The target was the SSB domain of the single-stranded DNA-binding protein from Mycobacterium tuberculosis.

Target sequence: MAGDTTITIVGNLTADPELRFTPSGAAVANFTVASTPRIYDRQTGEWKDGEALFLRCNIWREAAENVAESLTRGARVIVSGRLKQRSFETREGEKRTVIEVEVDEIGPSL

Starting antibody Fv, with heavy (HC) and light (LC) chains each numbered sequentially: VH: QVQLVQSGAEVKKPGSSVKVSCKASGGSPSDNEISWVRQAPGQGLEYLGWIDIDDGESKYNEKFKGRVTITADKSTSTAYMELSSLRSEDTAVYYCARDDGDSPEGWGLPYWGQGTMVTVSS VL: DVVMTQSPLSLPVTLGQPASISCRSSQSLYHRLIGNLLYWFQQRPGQSPRRLIYKATNRTSGVPDRFSGSGSGTDFTLKISRVEAEDVGVYYCMQLRQAPITFGQGTKLEIK

Predicted complex (target, then binder):
Amino acid sequence: MAGDTTITIVGNLTADPELRFTPSGAAVANFTVASTPRIYDRQTGEWKDGEALFLRCNIWREAAENVAESLTRGARVIVSGRLKQRSFETREGEKRTVIEVEVDEIGPSL
Amino acid sequence: QVQLVQSGAEVKKPGSSVKVSCKASGGSPSDNEISWVRQAPGQGLEYLGWIDIDDGESKYNEKFKGRVTITADKSTSTAYMELSSLRSEDTAVYYCARDDGDSPEGWGLPYWGQGTMVTVSS
Amino acid sequence: DVVMTQSPLSLPVTLGQPASISCRSSQSLYHRLIGNLLYWFQQRPGQSPRRLIYKATNRTSGVPDRFSGSGSGTDFTLKISRVEAEDVGVYYCMQLRQAPITFGQGTKLEIK
Repeated sequence: MAGDTTITIVGNLTADPELRFTPSGAAVANFTVASTPRIYDRQTGEWKDGEALFLRCNIWREAAENVAESLTRGARVIVSGRLKQRSFETREGEKRTVIEVEVDEIGPSL
Repeated sequence: QVQLVQSGAEVKKPGSSVKVSCKASGGSPSDNEISWVRQAPGQGLEYLGWIDIDDGESKYNEKFKGRVTITADKSTSTAYMELSSLRSEDTAVYYCARDDGDSPEGWGLPYWGQGTMVTVSS
Repeated sequence: DVVMTQSPLSLPVTLGQPASISCRSSQSLYHRLIGNLLYWFQQRPGQSPRRLIYKATNRTSGVPDRFSGSGSGTDFTLKISRVEAEDVGVYYCMQLRQAPITFGQGTKLEIK
């Protein structure tokens, strides 16, 4: 959609995708991608792993079933999609923010 | 966790219409489907239909064709169910329900509104 | 539509005794990638339905372990090992295998 924030990430599935049907009958698969950047440490002169980025991904309909059938924990993937955010309050009044990726394209990374 | 809060009880005359609201707060930004279920006094659960709050796509149970309209206001995260040409057998508690989250425990309609009693009497 | 048939429809039980509720579907609820798309709900008097069991056998968090679900395909059972006073209410099965979702007729559990 116009105005959506798009993202492309490369990383590994942290667990097998979870497939479900919604009450409307639409298929959706949920999975998390861990992306670990390589950063240059100026003090040692070496590249090292930075902090992993974990993004929850959702993919819909026919692609959801394909993902659930073909991808498993540890699979390395390229994901392209749109960021979505929701904010809410807990019962204790604490405000929380959740960010997820609505996947447009996914494929294995060689 | 998602919370669903419904509008208050209503008393209506036969032939009129009623519009029940269901406001969703919290929960996953990817979980946008609100389901509507009703229950007449002493009776079972009856599925009315669903709406996706994000794009407004909806579908109604065929039994209610022409009498049920399900709509949404994305800006307030609120779904609406309107039932027209009310009859005494439409007296029921009307519930909204939805899924939420990224695991199987959050699926299969674990989250329900408090219910809205609609009484149709002459 | 998938027809869901519960039995019994009325279930009087003595406190501390077991209870068993059957649910049959007109077609299989099994999905190769998901499992059995069968769900159990409890509705106490005056309350909204509460989801007890998901995917035929899994208890929702906070549901006592005296509740258990079993079955596969077209035949499913909800069991309460020792009925307590708080278990009074109506129990429903629901299928999510094929839209539209459908419910069983309900089983009213009462204390004798």

Binding was never measured; all structures and outcomes here are computed predictions.

## Variant 1

With HC E33N, HC E57D and LC I101W introduced, binding was predicted to improve. HC Asn33 gave up the glutamate's hydrogen bonds to target Thr22 and Ser24, while the larger LC Trp101 covered target Thr22 as well as Pro23. HC position 57 made no stable contact either way. The Fv shifted, adding a salt bridge from HC Lys23 to target Glu89, so the gain may reflect the new pose. This became the parent sequence.

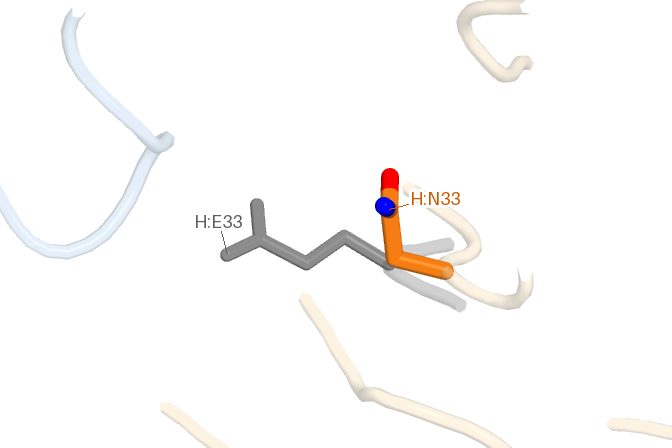
HC E33N, with the old binder overlaid on the new pose, the old side chain gray and the new orange; target residues, blue in close-ups, are too distant to appear here. Each close-up shows one of several predicted models, with close polar atoms joined by dashes; the description keeps to bonds found in a majority of the models.

## Variant 2

For HC W50Y, HC P104Q, LC I34W and LC R97Y, the model expected binding to fall sharply. In the parent, HC Trp50 lay against target Pro23, HC Pro104 against Glu18, and LC Ile34 along Leu19 to Phe21. Tryptophan may have been too bulky beside that target strand, but the variant could not be placed reliably, leaving the cause uncertain.

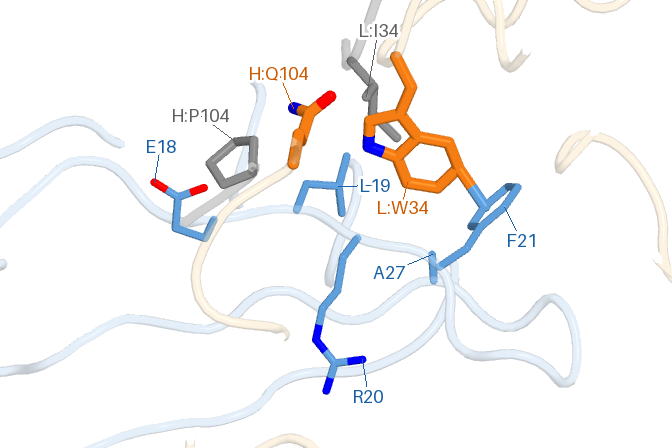
LC I34W and HC P104Q, with target Glu18 to Phe21 and Ala27.

## Variant 3

Predicted affinity with HC D54E, HC D57E and LC W101I was about level with the parent's. The longer HC Glu54 stayed against target Arg86 and reached the Ser87 backbone, whereas LC Ile101 kept target Pro23 but lost Thr22. HC position 57 remained disengaged. Small gains and losses may have cancelled, and the parent sequence was kept.

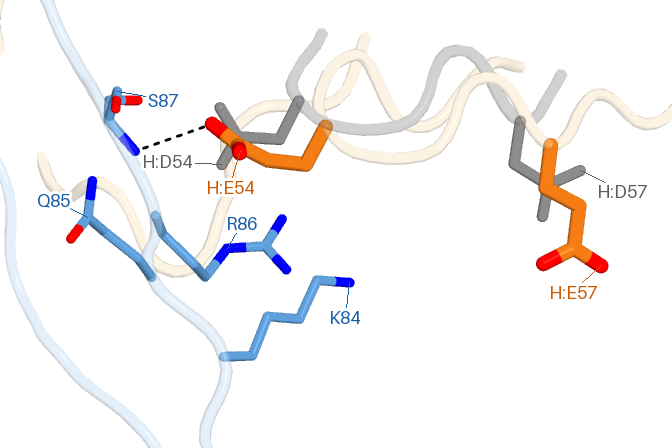
HC D54E and HC D57E, with target Lys84 to Ser87.

## Variant 4

With HC P29A, HC D55S and HC D102L in place, binding was predicted to stay about the same. HC Ala29 lost target Val98 but kept Phe88 and made a backbone hydrogen bond to Arg86. HC Leu102 traded a salt bridge with target Arg56 for packing against Asn30, and HC Ser55 lost only a marginal contact. These exchanges seemed to balance, and none was carried forward.

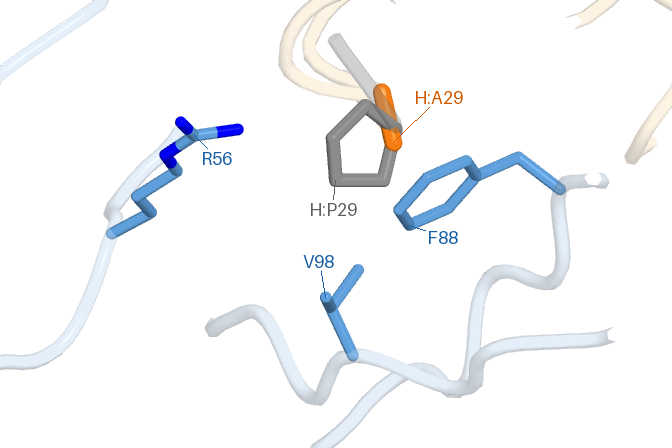
HC P29A, with target Arg56, Phe88 and Val98.

## Variant 5

For HC P29L, HC D52W, HC P104K and HC W107E, the model expected a large fall in binding. HC Trp52 reached target Thr22 and Trp60 but forfeited the aspartate's salt bridge to Arg86. Both CDR-H3 changes loosened contact with target Glu18, while HC Leu29 added contact with target Arg86. The new packing apparently could not offset the losses, though no single change could be blamed.

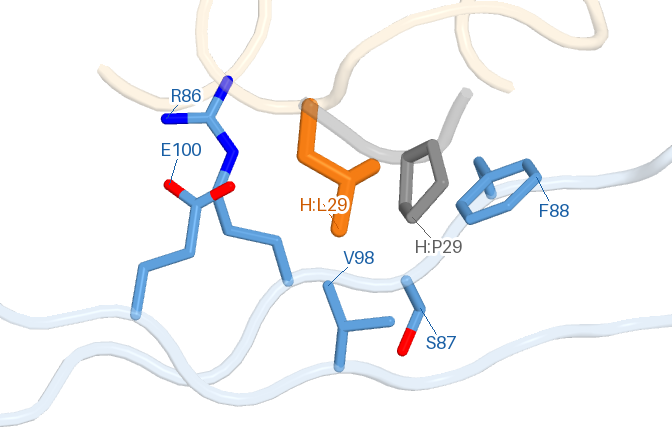
HC P29L, with target Arg86, Phe88, Val98 and Glu100.

## Variant 6

Computed affinity with HC N33E, LC R32H and LC R97L declined from the parent's. LC Arg32 had formed a salt bridge with Glu69 on the target helix, which the shorter, mostly neutral histidine hardly reached. That loss plausibly outweighed the new packing of LC Leu97 against target Phe21. HC Glu33 only grazed the target.

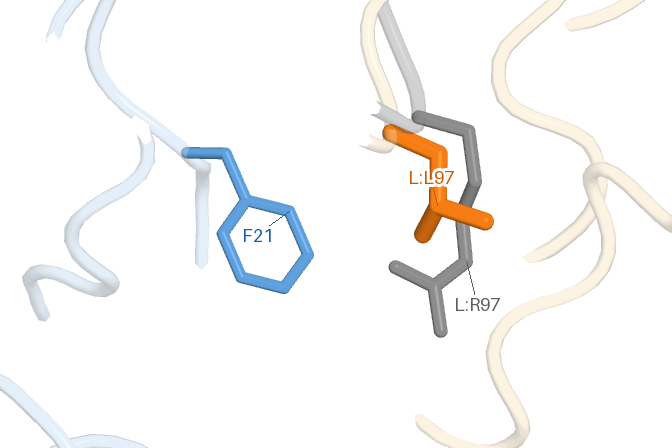
LC R97L, with target Phe21.

## Variant 7

When HC N33E, HC D102L and LC R97L were introduced, predicted binding stayed about the same. The pose shifted, and HC Glu33 hydrogen-bonded to the side chain and backbone of target Ser24. HC Leu102 lay against target Asn30 and Arg56, while LC position 97 stayed peripheral. Lost salt bridges to target Arg56 and Glu89 may have offset the gains. The parent sequence stood.

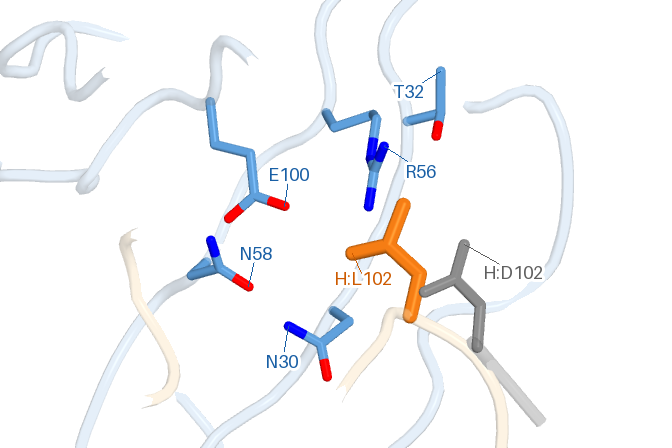
HC D102L, with target Asn30, Arg56, Asn58 and Glu100.

## Variant 8

For HC P29F, HC S30F, HC N32K and LC W101I, the model expected binding to fall. The two phenylalanines spread over the target strands, both meeting Arg56 and Glu100, but the HC Ser30 hydrogen bond to target Arg56 disappeared, as did the HC Asp52 salt bridge. Covering charged groups with rings that cannot replace their hydrogen bonds may have been costly.

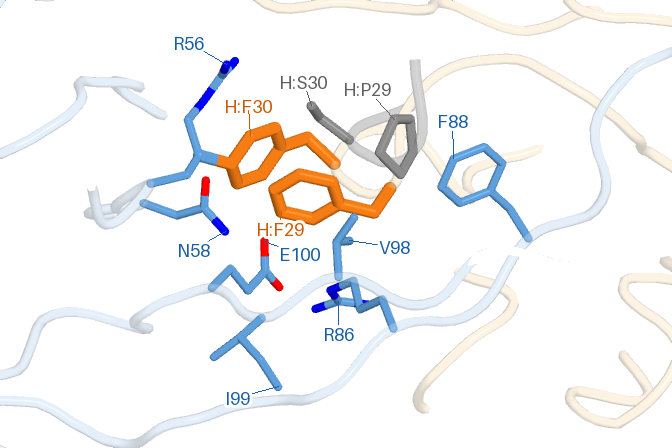
HC P29F and HC S30F, with target Arg56, Asn58, Arg86, Phe88, Val98 and Glu100.

## Variant 9

Modelled affinity with HC N32K, LC A99S and LC W101I dropped below the parent's. HC Lys32 kept a hydrogen bond to the target Ser87 backbone and added packing against Phe88, and LC Ser99 bonded to the target Ser24 backbone. LC Ile101 lost target Thr22. These local contacts did not explain the decline, although packing against target Glu18, Glu65 and Arg86 was lost elsewhere.

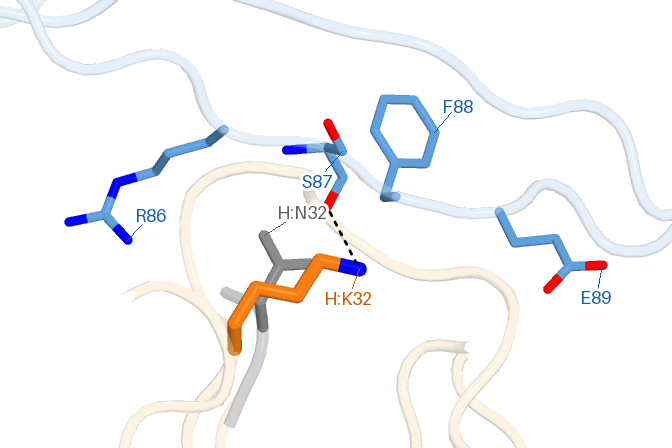
HC N32K, with target Arg86 to Glu89.

## Variant 10

With HC N33E, HC D102L, LC R97L and LC W101I introduced, binding was predicted to improve. HC Glu33 hydrogen-bonded to target Thr22 and Ser24, whose hydroxyls suit a carboxylate, and HC Leu102 rested against target Asn30 and Arg56. LC Leu97 only brushed target Phe21. As the pose shifted, CDR-H1 left target Phe88 and Glu89 for Lys84, Arg86 and Glu100.

Only LC W101I separated this from variant 7, so isoleucine was favored in this background, though variants 3, 8 and 9 had carried it without improving. Perhaps the smaller side chain left target Thr22 accessible, which mattered once HC Glu33 was there to use it. All four changes entered the parent sequence.

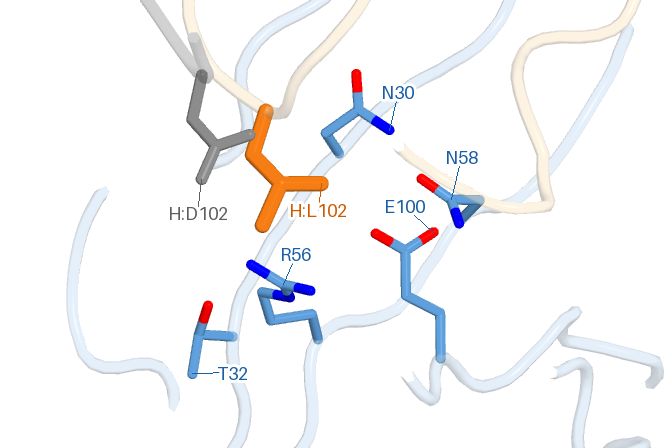
HC D102L, with target Asn30, Thr32, Arg56, Asn58 and Glu100.

## Variant 11

For HC P29Y alone, the model expected binding to fall. The proline had nestled among target Lys84, Gln85, Arg86, Val98 and Glu100. Tyrosine made backbone hydrogen bonds but packed only against target Lys84 and Glu102, and HC Ser28 and Ser30 lost their bonds to target Glu100. The compact proline probably fitted this surface better and held its neighbors in position.

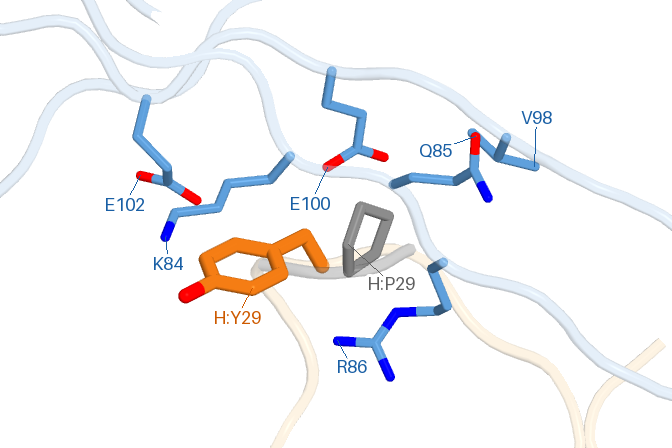
HC P29Y, with target Lys84 to Arg86, Val98, Glu100 and Glu102.

## Variant 12

Predicted affinity with HC P29L, HC N32Y, HC S58Y and HC L102D fell far below the parent's. HC Leu29 moved to target Ser87, Phe88 and Glu89, and HC Tyr32 exchanged a hydrogen bond to target Arg86 for packing against Arg20. HC Asp102 regained its salt bridge with target Arg56 but sat near the like-charged Glu100. HC Tyr58 made no lasting contact. Loop displacement and repulsion could both have contributed.

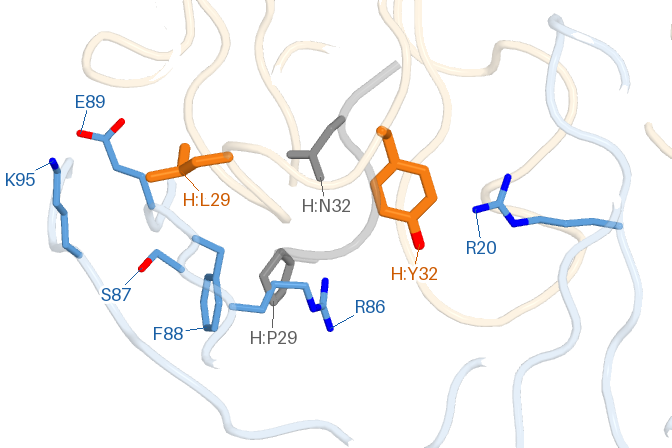
HC P29L and HC N32Y, with target Arg20 and Arg86 to Glu89, the old binder overlaid on the new pose.

## Variant 13

With HC P29F, HC D54E and LC L97R in place, binding was predicted to weaken greatly. HC Phe29 gained target Phe88 but left Lys84 and Gln85, and the flanking HC serines lost hydrogen bonds to target Asn58, Arg86 and Glu100. HC Glu54 picked up target Arg86, while LC Arg97 remained marginal. As in variant 11, a large ring seemed to disturb CDR-H1.

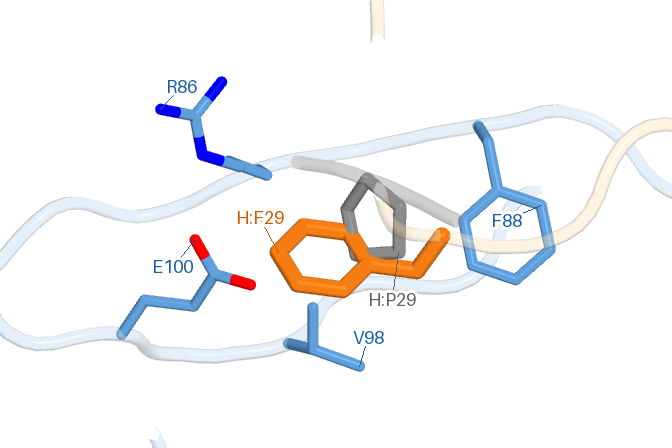
HC P29F, with target Arg86, Phe88, Val98 and Glu100, the old binder overlaid on the new pose.

## Variant 14

For HC S30F, HC N32Q, LC T60D and LC L97R, the model expected weaker binding. HC Phe30 lay against target Arg56 and Val98, lacking the hydroxyl that had bonded to Asn58 and Glu100. HC Gln32 left target Arg86 for Ser87 and Phe88, and the pose shifted. Neither LC position engaged the target appreciably, making the lost CDR-H1 hydrogen bonds the likelier cause.

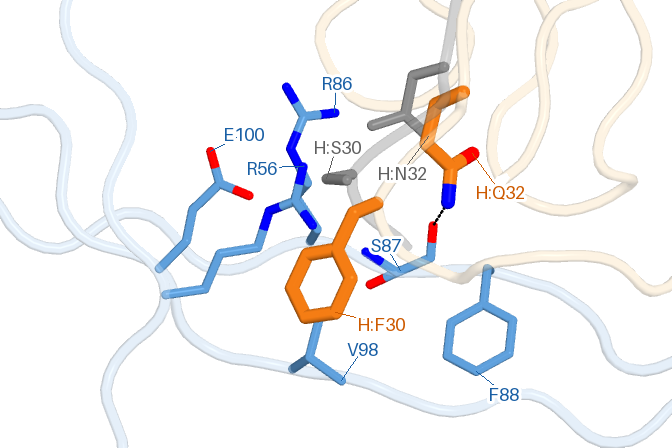
HC S30F and HC N32Q, with target Arg56, Arg86 to Phe88 and Val98, the old binder overlaid on the new pose.

## Variant 15

Computed affinity with HC W107A improved slightly on the parent's. Tryptophan had covered target Glu18, Arg20 and Asn30, whereas alanine touched only Arg20. Elsewhere, HC Leu102 reached target Val98 and LC Leu96 reached target Phe21, although HC Ser30 lost its bond to target Glu100. Removing bulk from this polar patch may have let nearby hydrophobic groups settle closer. The change joined the parent sequence.

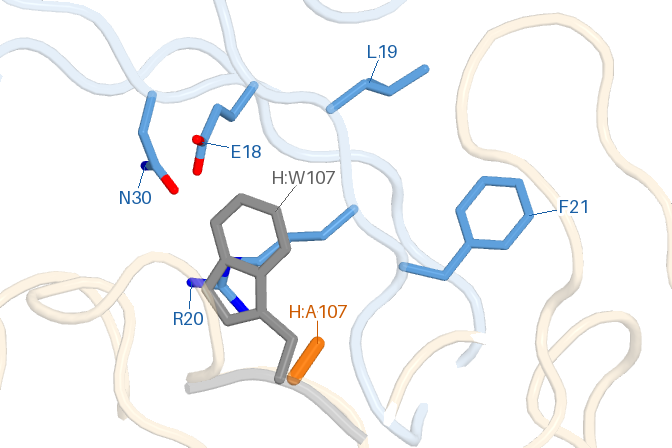
HC W107A, with target Glu18 to Phe21 and Asn30.

## Variant 16

When HC P29Q, HC D31Y, HC G101D and LC A99H were introduced, predicted binding weakened sharply. HC Tyr31 lost the aspartate's salt bridge to target Arg20 and lay against Thr22 and Pro23 instead. HC Gln29 retained only target Arg86. HC Asp101 added a backbone bond to target Arg20, and LC His99 stayed peripheral. Losing both the charge pair and the proline's packing was a plausible cause.

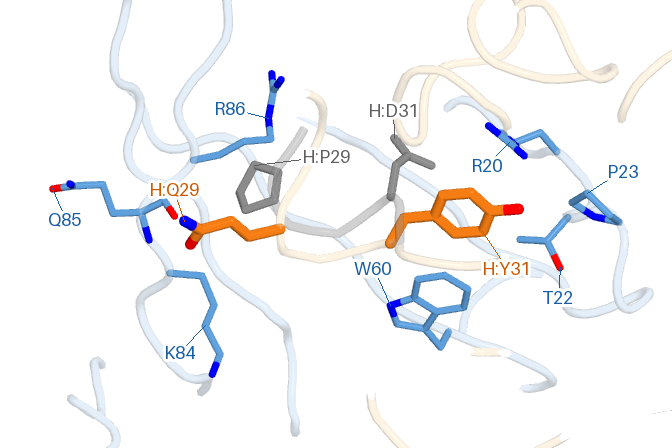
HC P29Q and HC D31Y, with target Arg20, Thr22, Pro23 and Lys84 to Arg86.

## Variant 17

For HC E33H, HC L102W and LC I34W, the model expected a steep fall in binding. The changes put rings where HC Glu33 had bonded to target Thr22 and Ser24, HC Leu102 had met target Arg56 and Val98, and LC Ile34 had lined target Leu19 to Phe21. No reliable pose emerged, as in variant 2. Both carried LC I34W, making it a suspect, but neither isolated it.

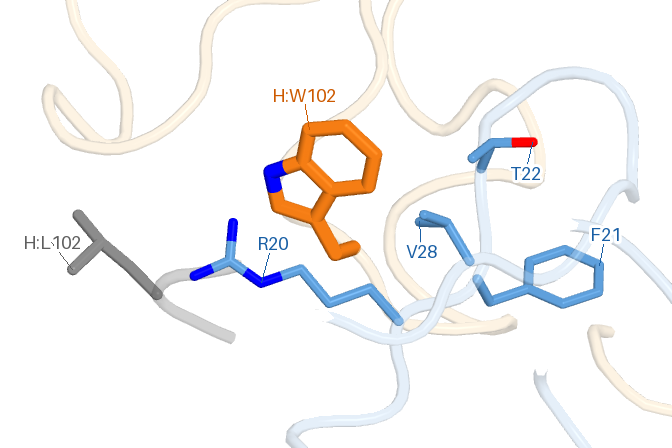
HC L102W, with target Arg20 to Thr22 and Val28, the old binder overlaid on the new pose.

## Variant 18

Modelled affinity with HC P29L, HC L102D and LC L97R declined from the parent's. HC Leu29 kept most of the proline's partners but lost target Val98, and neighboring hydrogen bonds rearranged. HC Asp102 also lost target Val98, pairing with Arg56 at the price of approaching Glu100. LC Arg97 again only grazed target Phe21. Reduced hydrophobic packing and charge repulsion may have outweighed the salt bridge.

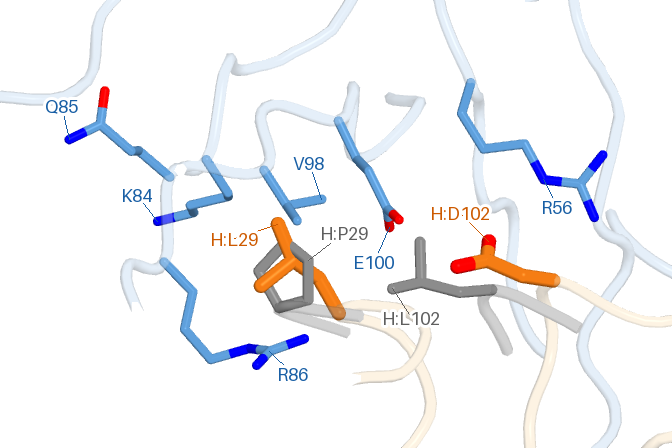
HC P29L and HC L102D, with target Arg56, Lys84 to Arg86, Val98 and Glu100.

## What the predictions favored

The best design was variant 15, predicted to bind far better than the start. Its net changes were HC E57D, HC D102L, HC W107A and LC R97L.

Final sequence: VH: QVQLVQSGAEVKKPGSSVKVSCKASGGSPSDNEISWVRQAPGQGLEYLGWIDIDDGDSKYNEKFKGRVTITADKSTSTAYMELSSLRSEDTAVYYCARDDGLSPEGAGLPYWGQGTMVTVSS VL: DVVMTQSPLSLPVTLGQPASISCRSSQSLYHRLIGNLLYWFQQRPGQSPRRLIYKATNRTSGVPDRFSGSGSGTDFTLKISRVEAEDVGVYYCMQLLQAPITFGQGTKLEIK

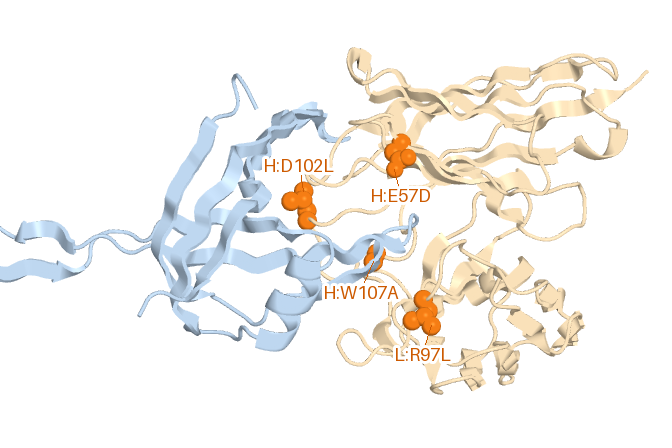
The final complex, with the target pale blue, the binder pale orange and side chains that differ from the start as orange spheres.

The predictions favored a compact, polar CDR-H1 against the target strands. HC Pro29 sat among target Lys84 to Arg86, Val98 and Glu100, while HC Ser28, Ser30 and Asn32 hydrogen-bonded to target Glu100, Asn58 and Arg86, respectively. Acidic side chains suited two sites: HC Asp31 and Asp99 at target Arg20, and HC Glu33 at target Thr22 and Ser24. LC Arg32 supplied a positive partner for target Glu69.

Elsewhere they favored modest aliphatic side chains. LC Leu33, Ile34, Leu37 and Leu96 lay around target Leu19 and Phe21, and LC Ile101 and HC Leu109 met target Pro23. Alanine sufficed at HC position 107. HC Leu102 covered target Arg56 and Val98 without bringing a negative charge near Glu100, although its benefit was never isolated. The contacts gave no clear role to HC Asp57 or LC Leu97.

The predictions mainly argued against added bulk. Every variant with a larger residue at HC position 29 fared worse, though only tyrosine was tested alone. On the weaker evidence of combined changes, they also disfavored phenylalanine at HC position 30, longer side chains at HC position 32, tryptophan at LC position 34, and breaking the salt bridges to target Arg20 or Glu69.